Engineer: An arginine on our target, RNA polymerase sigma factor SigD from Nocardiaceae, offers a positive charge right beside a hydrophobic patch. The binder facing it is a nanobody.

The target sequence: MTKLQRPDALDGLEVAARHGGAASKARLYCAVRPLAVRRARVELEPHAAELVADAVCRSVVNSVPGRAASDGSLVRLVHSTTRRLIDRTDSKSRIGLPAEIEALPERLREVLIMRLIVGLDVDDTAVVLGRTHAQVLVEQHRALATLSAVAAAAAS

The starting nanobody: QVQLVESGGGMVQPGGSLRLSCAASGFTLNILLMSWVRRAPGKGPEWVSTIFLNDGVTSYADSVKGRFTISRDNAKNTLYLQMNSLKPEDTALYYCTALDLAQTDSILVLTSYWGQGTQVTVSS

The two are predicted to dock like this:
Amino acid sequence: MTKLQRPDALDGLEVAARHGGAASKARLYCAVRPLAVRRARVELEPHAAELVADAVCRSVVNSVPGRAASDGSLVRLVHSTTRRLIDRTDSKSRIGLPAEIEALPERLREVLIMRLIVGLDVDDTAVVLGRTHAQVLVEQHRALATLSAVAAAAAS
Amino acid sequence: QVQLVESGGGMVQPGGSLRLSCAASGFTLNILLMSWVRRAPGKGPEWVSTIFLNDGVTSYADSVKGRFTISRDNAKNTLYLQMNSLKPEDTALYYCTALDLAQTDSILVLTSYWGQGTQVTVSS
Repeated sequence: MTKLQRPDALDGLEVAARHGGAASKARLYCAVRPLAVRRARVELEPHAAELVADAVCRSVVNSVPGRAASDGSLVRLVHSTTRRLIDRTDSKSRIGLPAEIEALPERLREVLIMRLIVGLDVDDTAVVLGRTHAQVLVEQHRALATLSAVAAAAAS
Repeated sequence: QVQLVESGGGMVQPGGSLRLSCAASGFTLNILLMSWVRRAPGKGPEWVSTIFLNDGVTSYADSVKGRFTISRDNAKNTLYLQMNSLKPEDTALYYCTALDLAQTDSILVLTSYWGQGTQVTVSS
């Protein structure tokens, strides 16, 4: 018996979906959707975020047959597709950023969104933001220090 | 509602060790990370260390790297800080914190929970 793939292992699910039928595509869809909805909820009201997440999943799953191994990580495609669809959403559906995130410099904000809200590990965060592993760690450190200082100052 | 209770502080001579604990209760499944933050007399807050709950990645302030180790007991929902090679400048009130992501129908809200703190005093 071979080792079972976890549902959140996108690269393995991509391979299975490329060569498999509806069930394999459904598993990929279910693994992609949480990443898309969490990202969309940062900027969009809940109903619009759900619609974006479903559209991201359809777009990503439909793209799989045309992807080569050299096209890079699927998580980068999920992120870029999600960003693009958020940008096309009606302004009436938009909400403000969470206050703690809005207070950070943009570069640090992006790292915390990916690490904390979307829940990507350091390597996937680096891939989606176009940064090195080391840059993500440094920026994460700075973001955490800034949040802690702001929170402690407000409490005192 | 999340409650954080620190323990394990005390007085110790330079070069000594202490292990801080943070018992967490009332957790939802939305806690993203837990951290230690310290406040020394006359200084602002200083971030010490963080552990991410999704993948267990840890991070440390430069001032404590190699001397302090953050860890978590998933079964007991308890955060630890092992502090070795303690220095007088480590004297501070140490807080356990948790960052929670709450969702309302309209927005995402990040909420920080803080304990009361446990005092660490390093003196010769």

Analyst: Every structure and every effect on binding we discuss is computed, not measured. Numbering runs sequentially along each chain, without an antibody scheme. Each trial builds on the current lead, initially the starting design.

Engineer: In the binder's CDR3, I107 rests against target I95. With I107M, is binding tightened or loosened?

Analyst: Seemingly neither, in the prediction, so I107 stays. Methionine only grazes target R41 and I95, which suggests that close packing here contributes little.

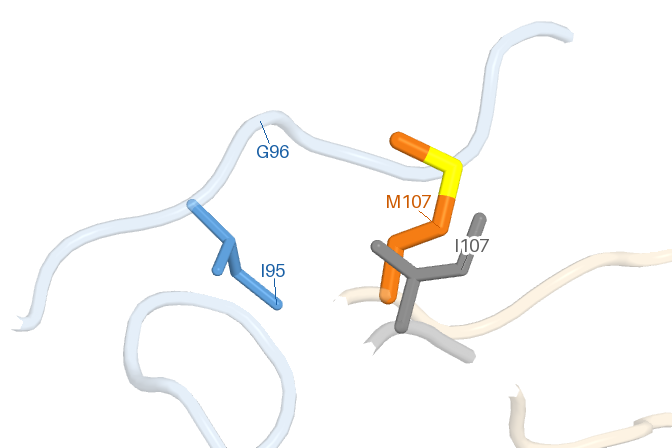
I107M beside target I95 and G96, with the old side chain gray, the new one orange and target residues blue. In every panel, a dashed line is a polar contact in that particular model; the discussion ignores those that don't recur across predictions.

Engineer: V57 in CDR2 just brushes target R115 and V122. Does V57W impair binding?

Analyst: No, predicted binding is left intact, and the current lead stands. Tryptophan reaches target V122, L137 and Q140, but the added contact brings no evident benefit.

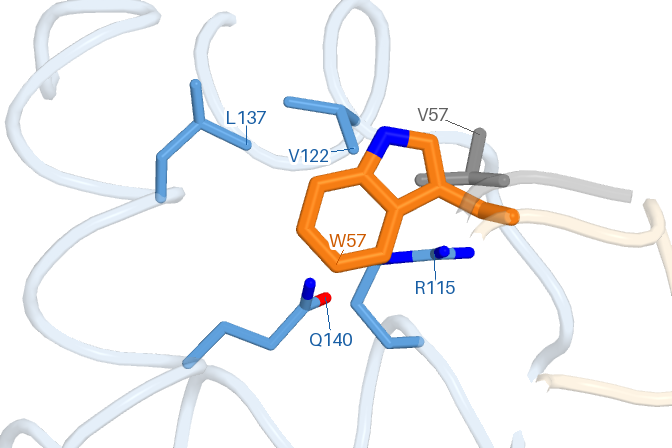
V57W with target R115, V122, L137 and Q140.

Engineer: D55, also in CDR2, forms a salt bridge with that arginine, target R115. If the binder carried D55W, would binding get stronger?

Analyst: No, it is predicted to weaken sharply. The variant has no reliable placement on the target. Trading a complementary charge for a bulky neutral ring is the likely cause.

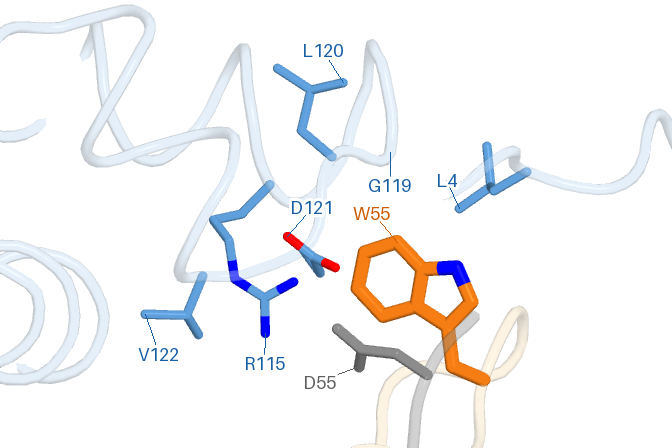
D55W among target R115, G119, L120, D121 and V122.

Engineer: Binder F52 lies against target R115, L116, Q140 and L144. In CDR3, L101 meets target I117, and D105 skims target P46. Does F52Q/L101M/D105F tighten or loosen binding?

Analyst: It loosens it greatly, by the look of the prediction, and leaves the pose uncertain. A polar glutamine may suit the hydrophobic patch poorly, but this trial cannot separate the three changes.

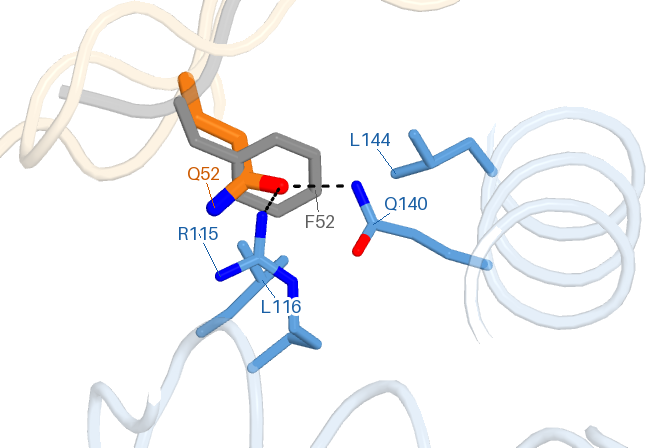
F52Q facing target R115, L116, Q140 and L144.

Engineer: N54 in CDR2 lightly touches target R115, G119, L120 and D121. Does N54Y impair binding?

Analyst: Yes, modelled binding is severely impaired. No dependable pose emerges, so I can only infer that tyrosine is too large to sit against this target loop.

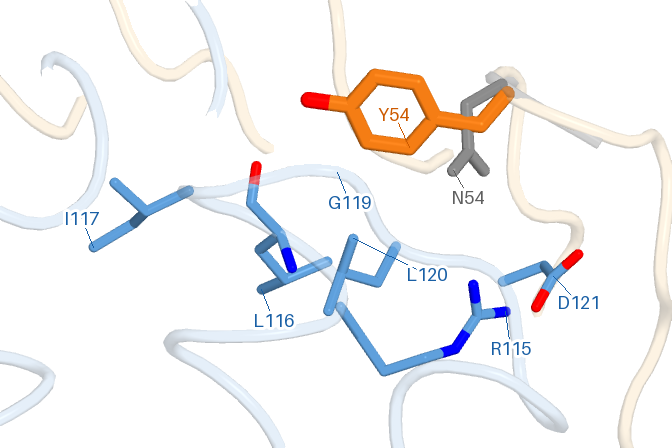
N54Y laid onto the earlier design's pose, near target R115, G119, L120 and D121.

Engineer: T50 in CDR2 sits against target L144. Would T50L make binding stronger?

Analyst: No, it is expected to weaken instead, with no clear bound arrangement. Leucine is more hydrophobic, but its extra length may not fit where threonine does.

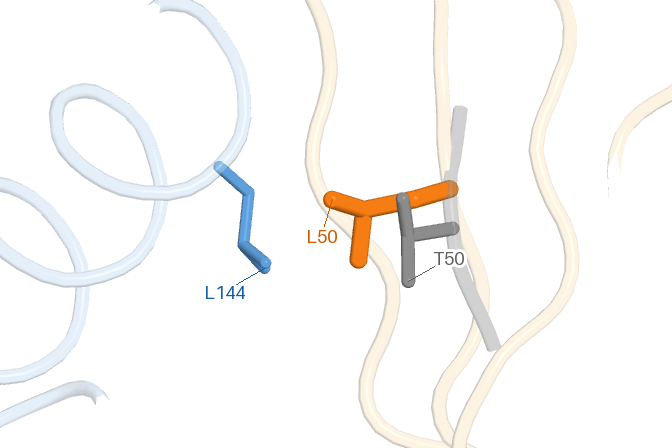
T50L next to target L144.

Engineer: In CDR1, L32 leans on target L116. With L32V, is binding tighter or looser?

Analyst: Tighter, according to the prediction, and this becomes the current lead. Valine still meets L116. Binder D55 gains contact with target D121, while binder I107 and L110 ease away from target I95 and I101, respectively. The shorter side chain may let the nanobody settle differently.

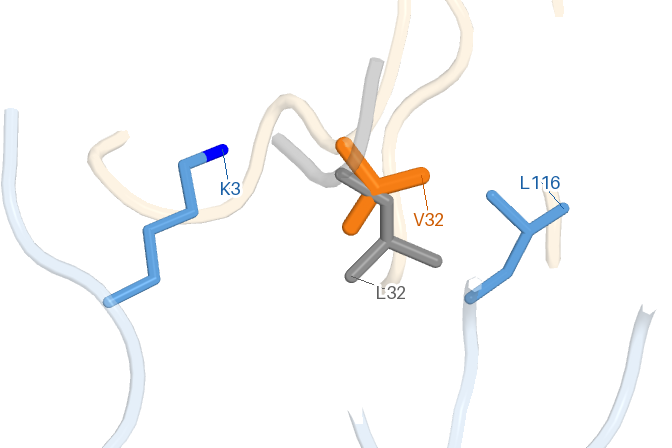
L32V with target K3 and L116.

Engineer: Take that new V32, against target L116. Does V32N impair binding?

Analyst: Yes, the computed loss is large, so valine stays. Asparagine hydrogen-bonds to the backbone of L116, and binder L108 loses target V42. The bond apparently cannot repay the cost of taking a polar group out of water and giving up hydrophobic packing.

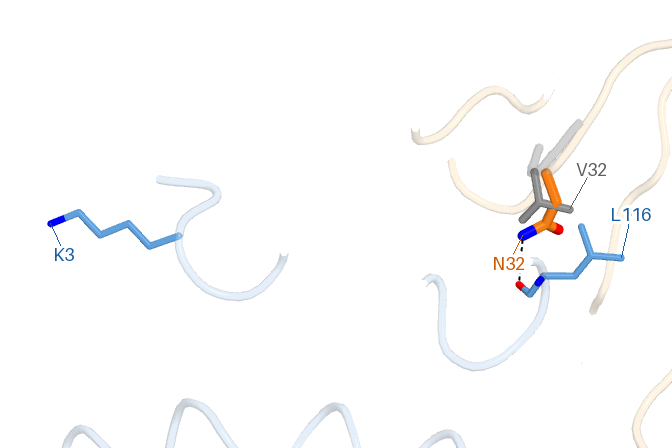
V32N with target K3 and L116.

Engineer: N30 in CDR1 has no lasting contact with the target. With N30Q, would binding get stronger?

Analyst: No, it is predicted to stay about the same, and N30 remains. Glutamine just reaches target R38, while binder L108 slips off target V42. The position looks peripheral enough to accept either amide.

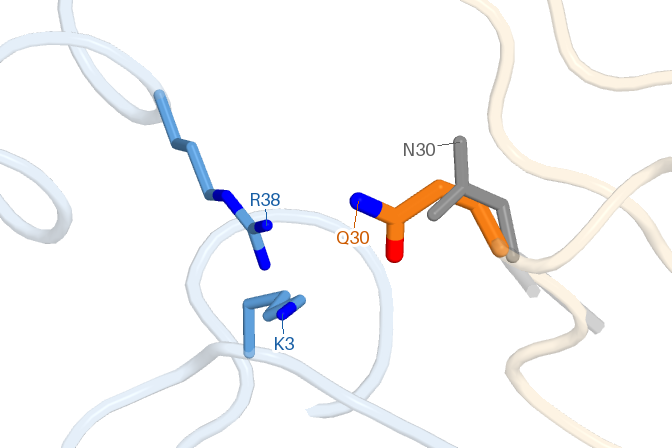
N30Q near target K3 and R38.

Engineer: Its neighbour L29 only grazes target M1. Does L29D tighten binding or loosen it?

Analyst: Modelled binding loosens. Aspartate finds no stable partner on the target, and the contacts hardly explain the loss. Leucine might help support the shape of CDR1.

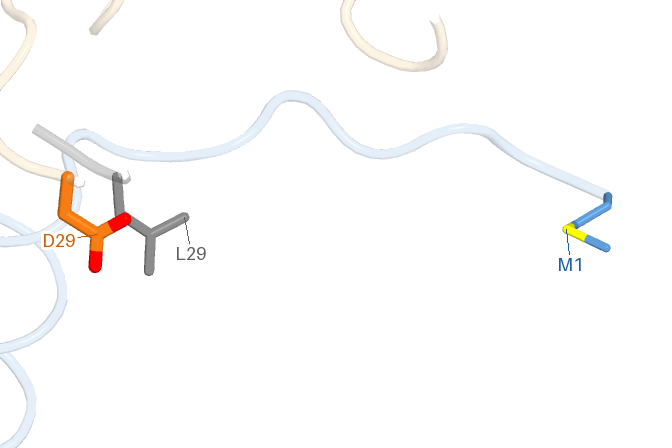
L29D near target M1.

Engineer: L110 in CDR3 lies along target E100. Does L110H harm binding?

Analyst: Yes, predicted binding suffers. Histidine holds no consistent contact, and binder L108 and W114 lose target V42 and A151, respectively, although binder D55 gains a hydrogen bond to the backbone of target V122. A more polar ring seems a poor substitute for leucine's packing.

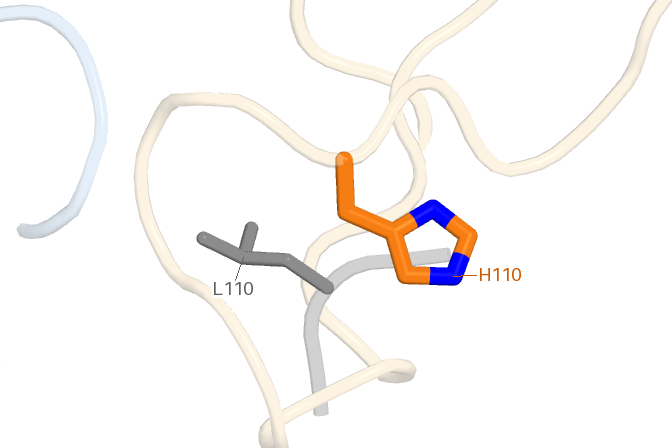
L110H, with the old binder laid onto the new pose and no target residue close enough to draw.

Engineer: I31 in CDR1 makes no persistent target contact. If the binder carried I31D, would it bind more strongly?

Analyst: No, it is expected to bind far more weakly, and its placement becomes uncertain. Direct contacts do not explain this. As at position 29, replacing a hydrophobic residue with a charge may disturb the loop.

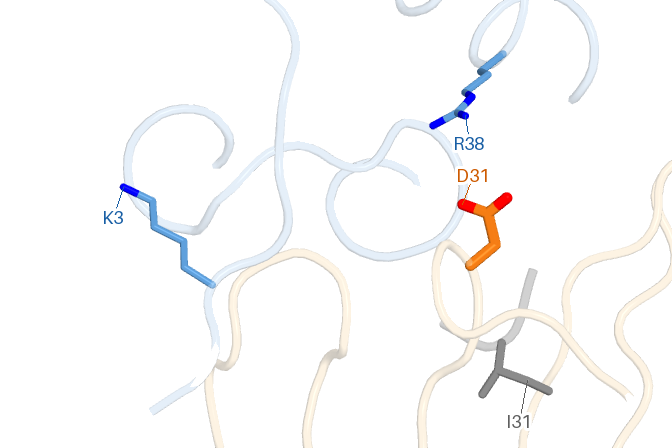
I31D near target K3 and R38.

Engineer: Back to binder F52, which covers target R115, L116, Q140 and L144. With F52S alone, is binding tightened or loosened?

Analyst: Greatly loosened, in the prediction, with no trustworthy pose. Small, polar serine probably leaves those leucines uncovered, which also fits the loss in the trial containing F52Q.

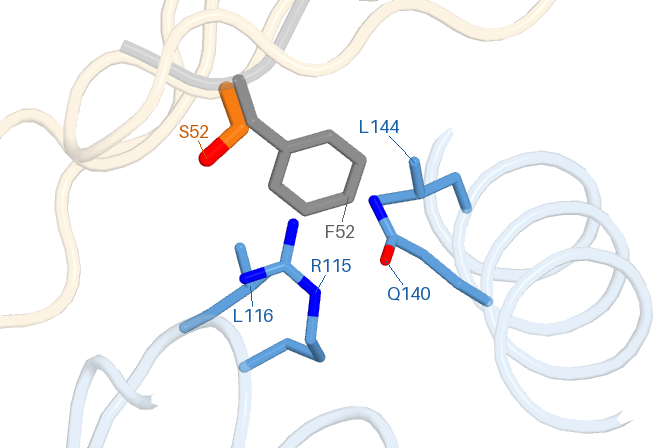
F52S facing target R115, L116, Q140 and L144.

Engineer: L108 in CDR3 contacts target R41 and V42. Does L108W impair binding?

Analyst: No, it improves predicted binding greatly and joins L32V in the current lead. Tryptophan spreads across target R41, I95, L97, P98 and I117 and hydrogen-bonds to the backbone of R41, while its own backbone bonds to that of target G96. Binder L101 shifts from target I117 to target I101 and L116. The broad indole ring probably fills space that leucine cannot.

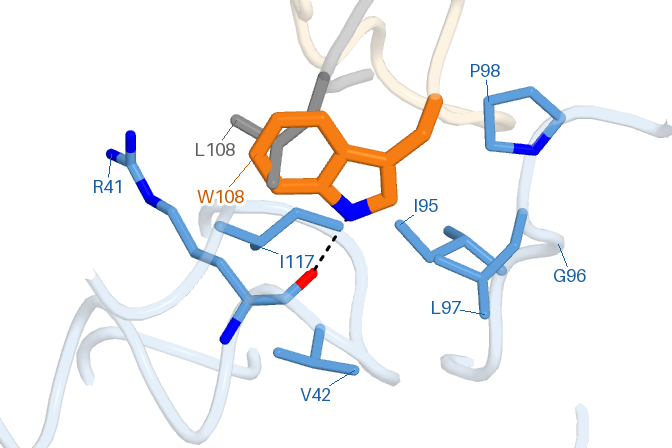
L108W among target R41, V42, I95, G96, L97, P98 and I117.

Engineer: Binder W108 now holds that site, L33 in CDR1 touches target L116, and binder D105 brushes target E45, P46 and I95. Would L33F/D105S/W108L strengthen binding?

Analyst: No, computed binding falls steeply. F33 meets target L116 and L144, and S105 skims target R41 and P46. L108 keeps only target P98 and I117, without the hydrogen bonds. Given the previous trial, losing tryptophan probably explains much of this, though the other changes may contribute.

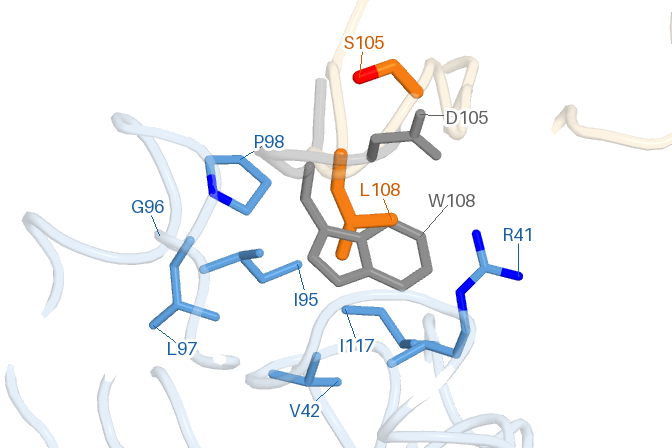
W108L and D105S with target R41, I95, G96, P98 and I117.

Engineer: Binder F52 still covers the patch around target L116, binder D55 pairs with target R115, and S112 in CDR3 grazes target A151. Does F52Y/D55F/S112M tighten or loosen binding?

Analyst: It loosens it markedly, as modelled. Y52 retains only target L144, F55 takes over the patch without a salt bridge, and M112 settles against A151. Losing the charge pair is a plausible cause, as with D55W, but no change is isolated here.

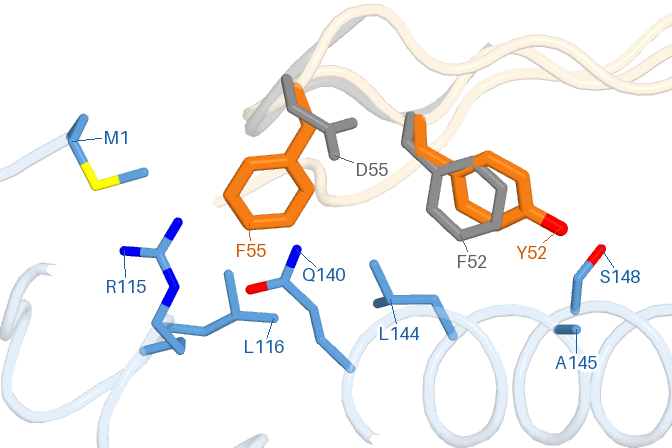
F52Y and D55F near target R115, L116, Q140 and L144, with the old binder laid onto the new pose.

Engineer: In CDR3, Q103 hydrogen-bonds to the backbone of target R41 and L44 and contacts R41, P46 and I95. Binder I107 now rests on target G96, and binder F52 on its usual patch. Does F52I/Q103F/I107G impair binding?

Analyst: No, predicted binding improves, and all three changes enter the current lead. I52 keeps target R115, L116 and Q140. F103 lies against target R41, P46 and I95 without the hydrogen bonds, and G107 hardly reaches target I95 and G96. Isoleucine may preserve hydrophobic cover while phenylalanine adds some and glycine frees the loop, but the credit belongs to the set.

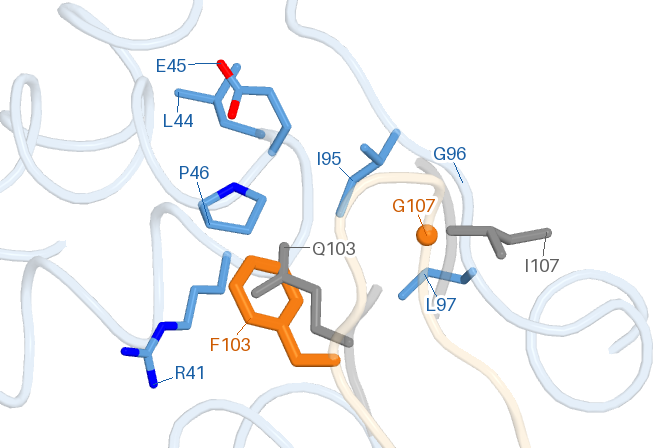
Q103F and I107G with target R41, L44, P46, I95 and G96.

Engineer: Binder L33 sits against target L116. Would L33H make binding stronger?

Analyst: No, it is predicted to weaken, so leucine stays. Histidine still touches L116, but binder L101 loses that contact, binder W47 loses target L144, and binder W108 loses its backbone bond to target G96. A polar ring here may unsettle the wider interface.

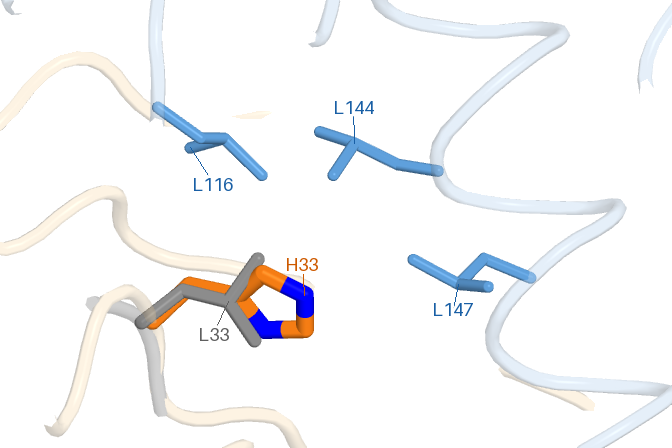
L33H with target L116, L144 and L147.

Engineer: Which design comes out best overall?

Analyst: The one carrying L32V/F52I/Q103F/I107G/L108W. It is predicted to bind far better than the start, with a confidently modelled interface.

Its sequence: QVQLVESGGGMVQPGGSLRLSCAASGFTLNIVLMSWVRRAPGKGPEWVSTIILNDGVTSYADSVKGRFTISRDNAKNTLYLQMNSLKPEDTALYYCTALDLAFTDSGWVLTSYWGQGTQVTVSS

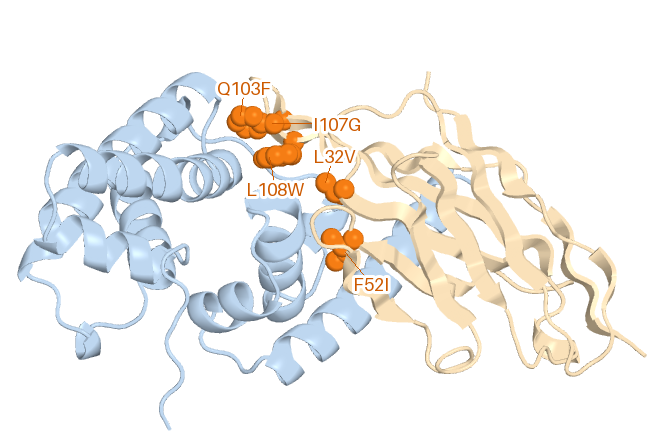
The whole final complex, with the target pale blue, the binder pale orange and side chains that differ from the start as orange spheres.

Engineer: So what does this target want from a binder?

Analyst: The predictions favor tryptophan at binder position 108, spanning target R41, L97, P98 and I117 and bonding to the target's backbone. Nearby, binder F103 and G107 are favored as a set with I52, and leucine is preferred to histidine at 110.

Around target L116, they favor hydrophobic side chains on the binder: valine at 32, leucine at 33, and isoleucine or phenylalanine at 52. Target R115 is best served by the charge of binder D55, alongside compact N54, which hydrogen-bonds to the backbone of target R115 and G119. The binder's framework residues P45, W47 and W114 line the target helix from H141 to A155, though no trial tests them.

The predictions argue against polar replacements at binder positions 32, 33 and 52, extra bulk at 50, aromatic rings at 54 and 55, and aspartate at 29 or 31, even though those two scarcely meet the target.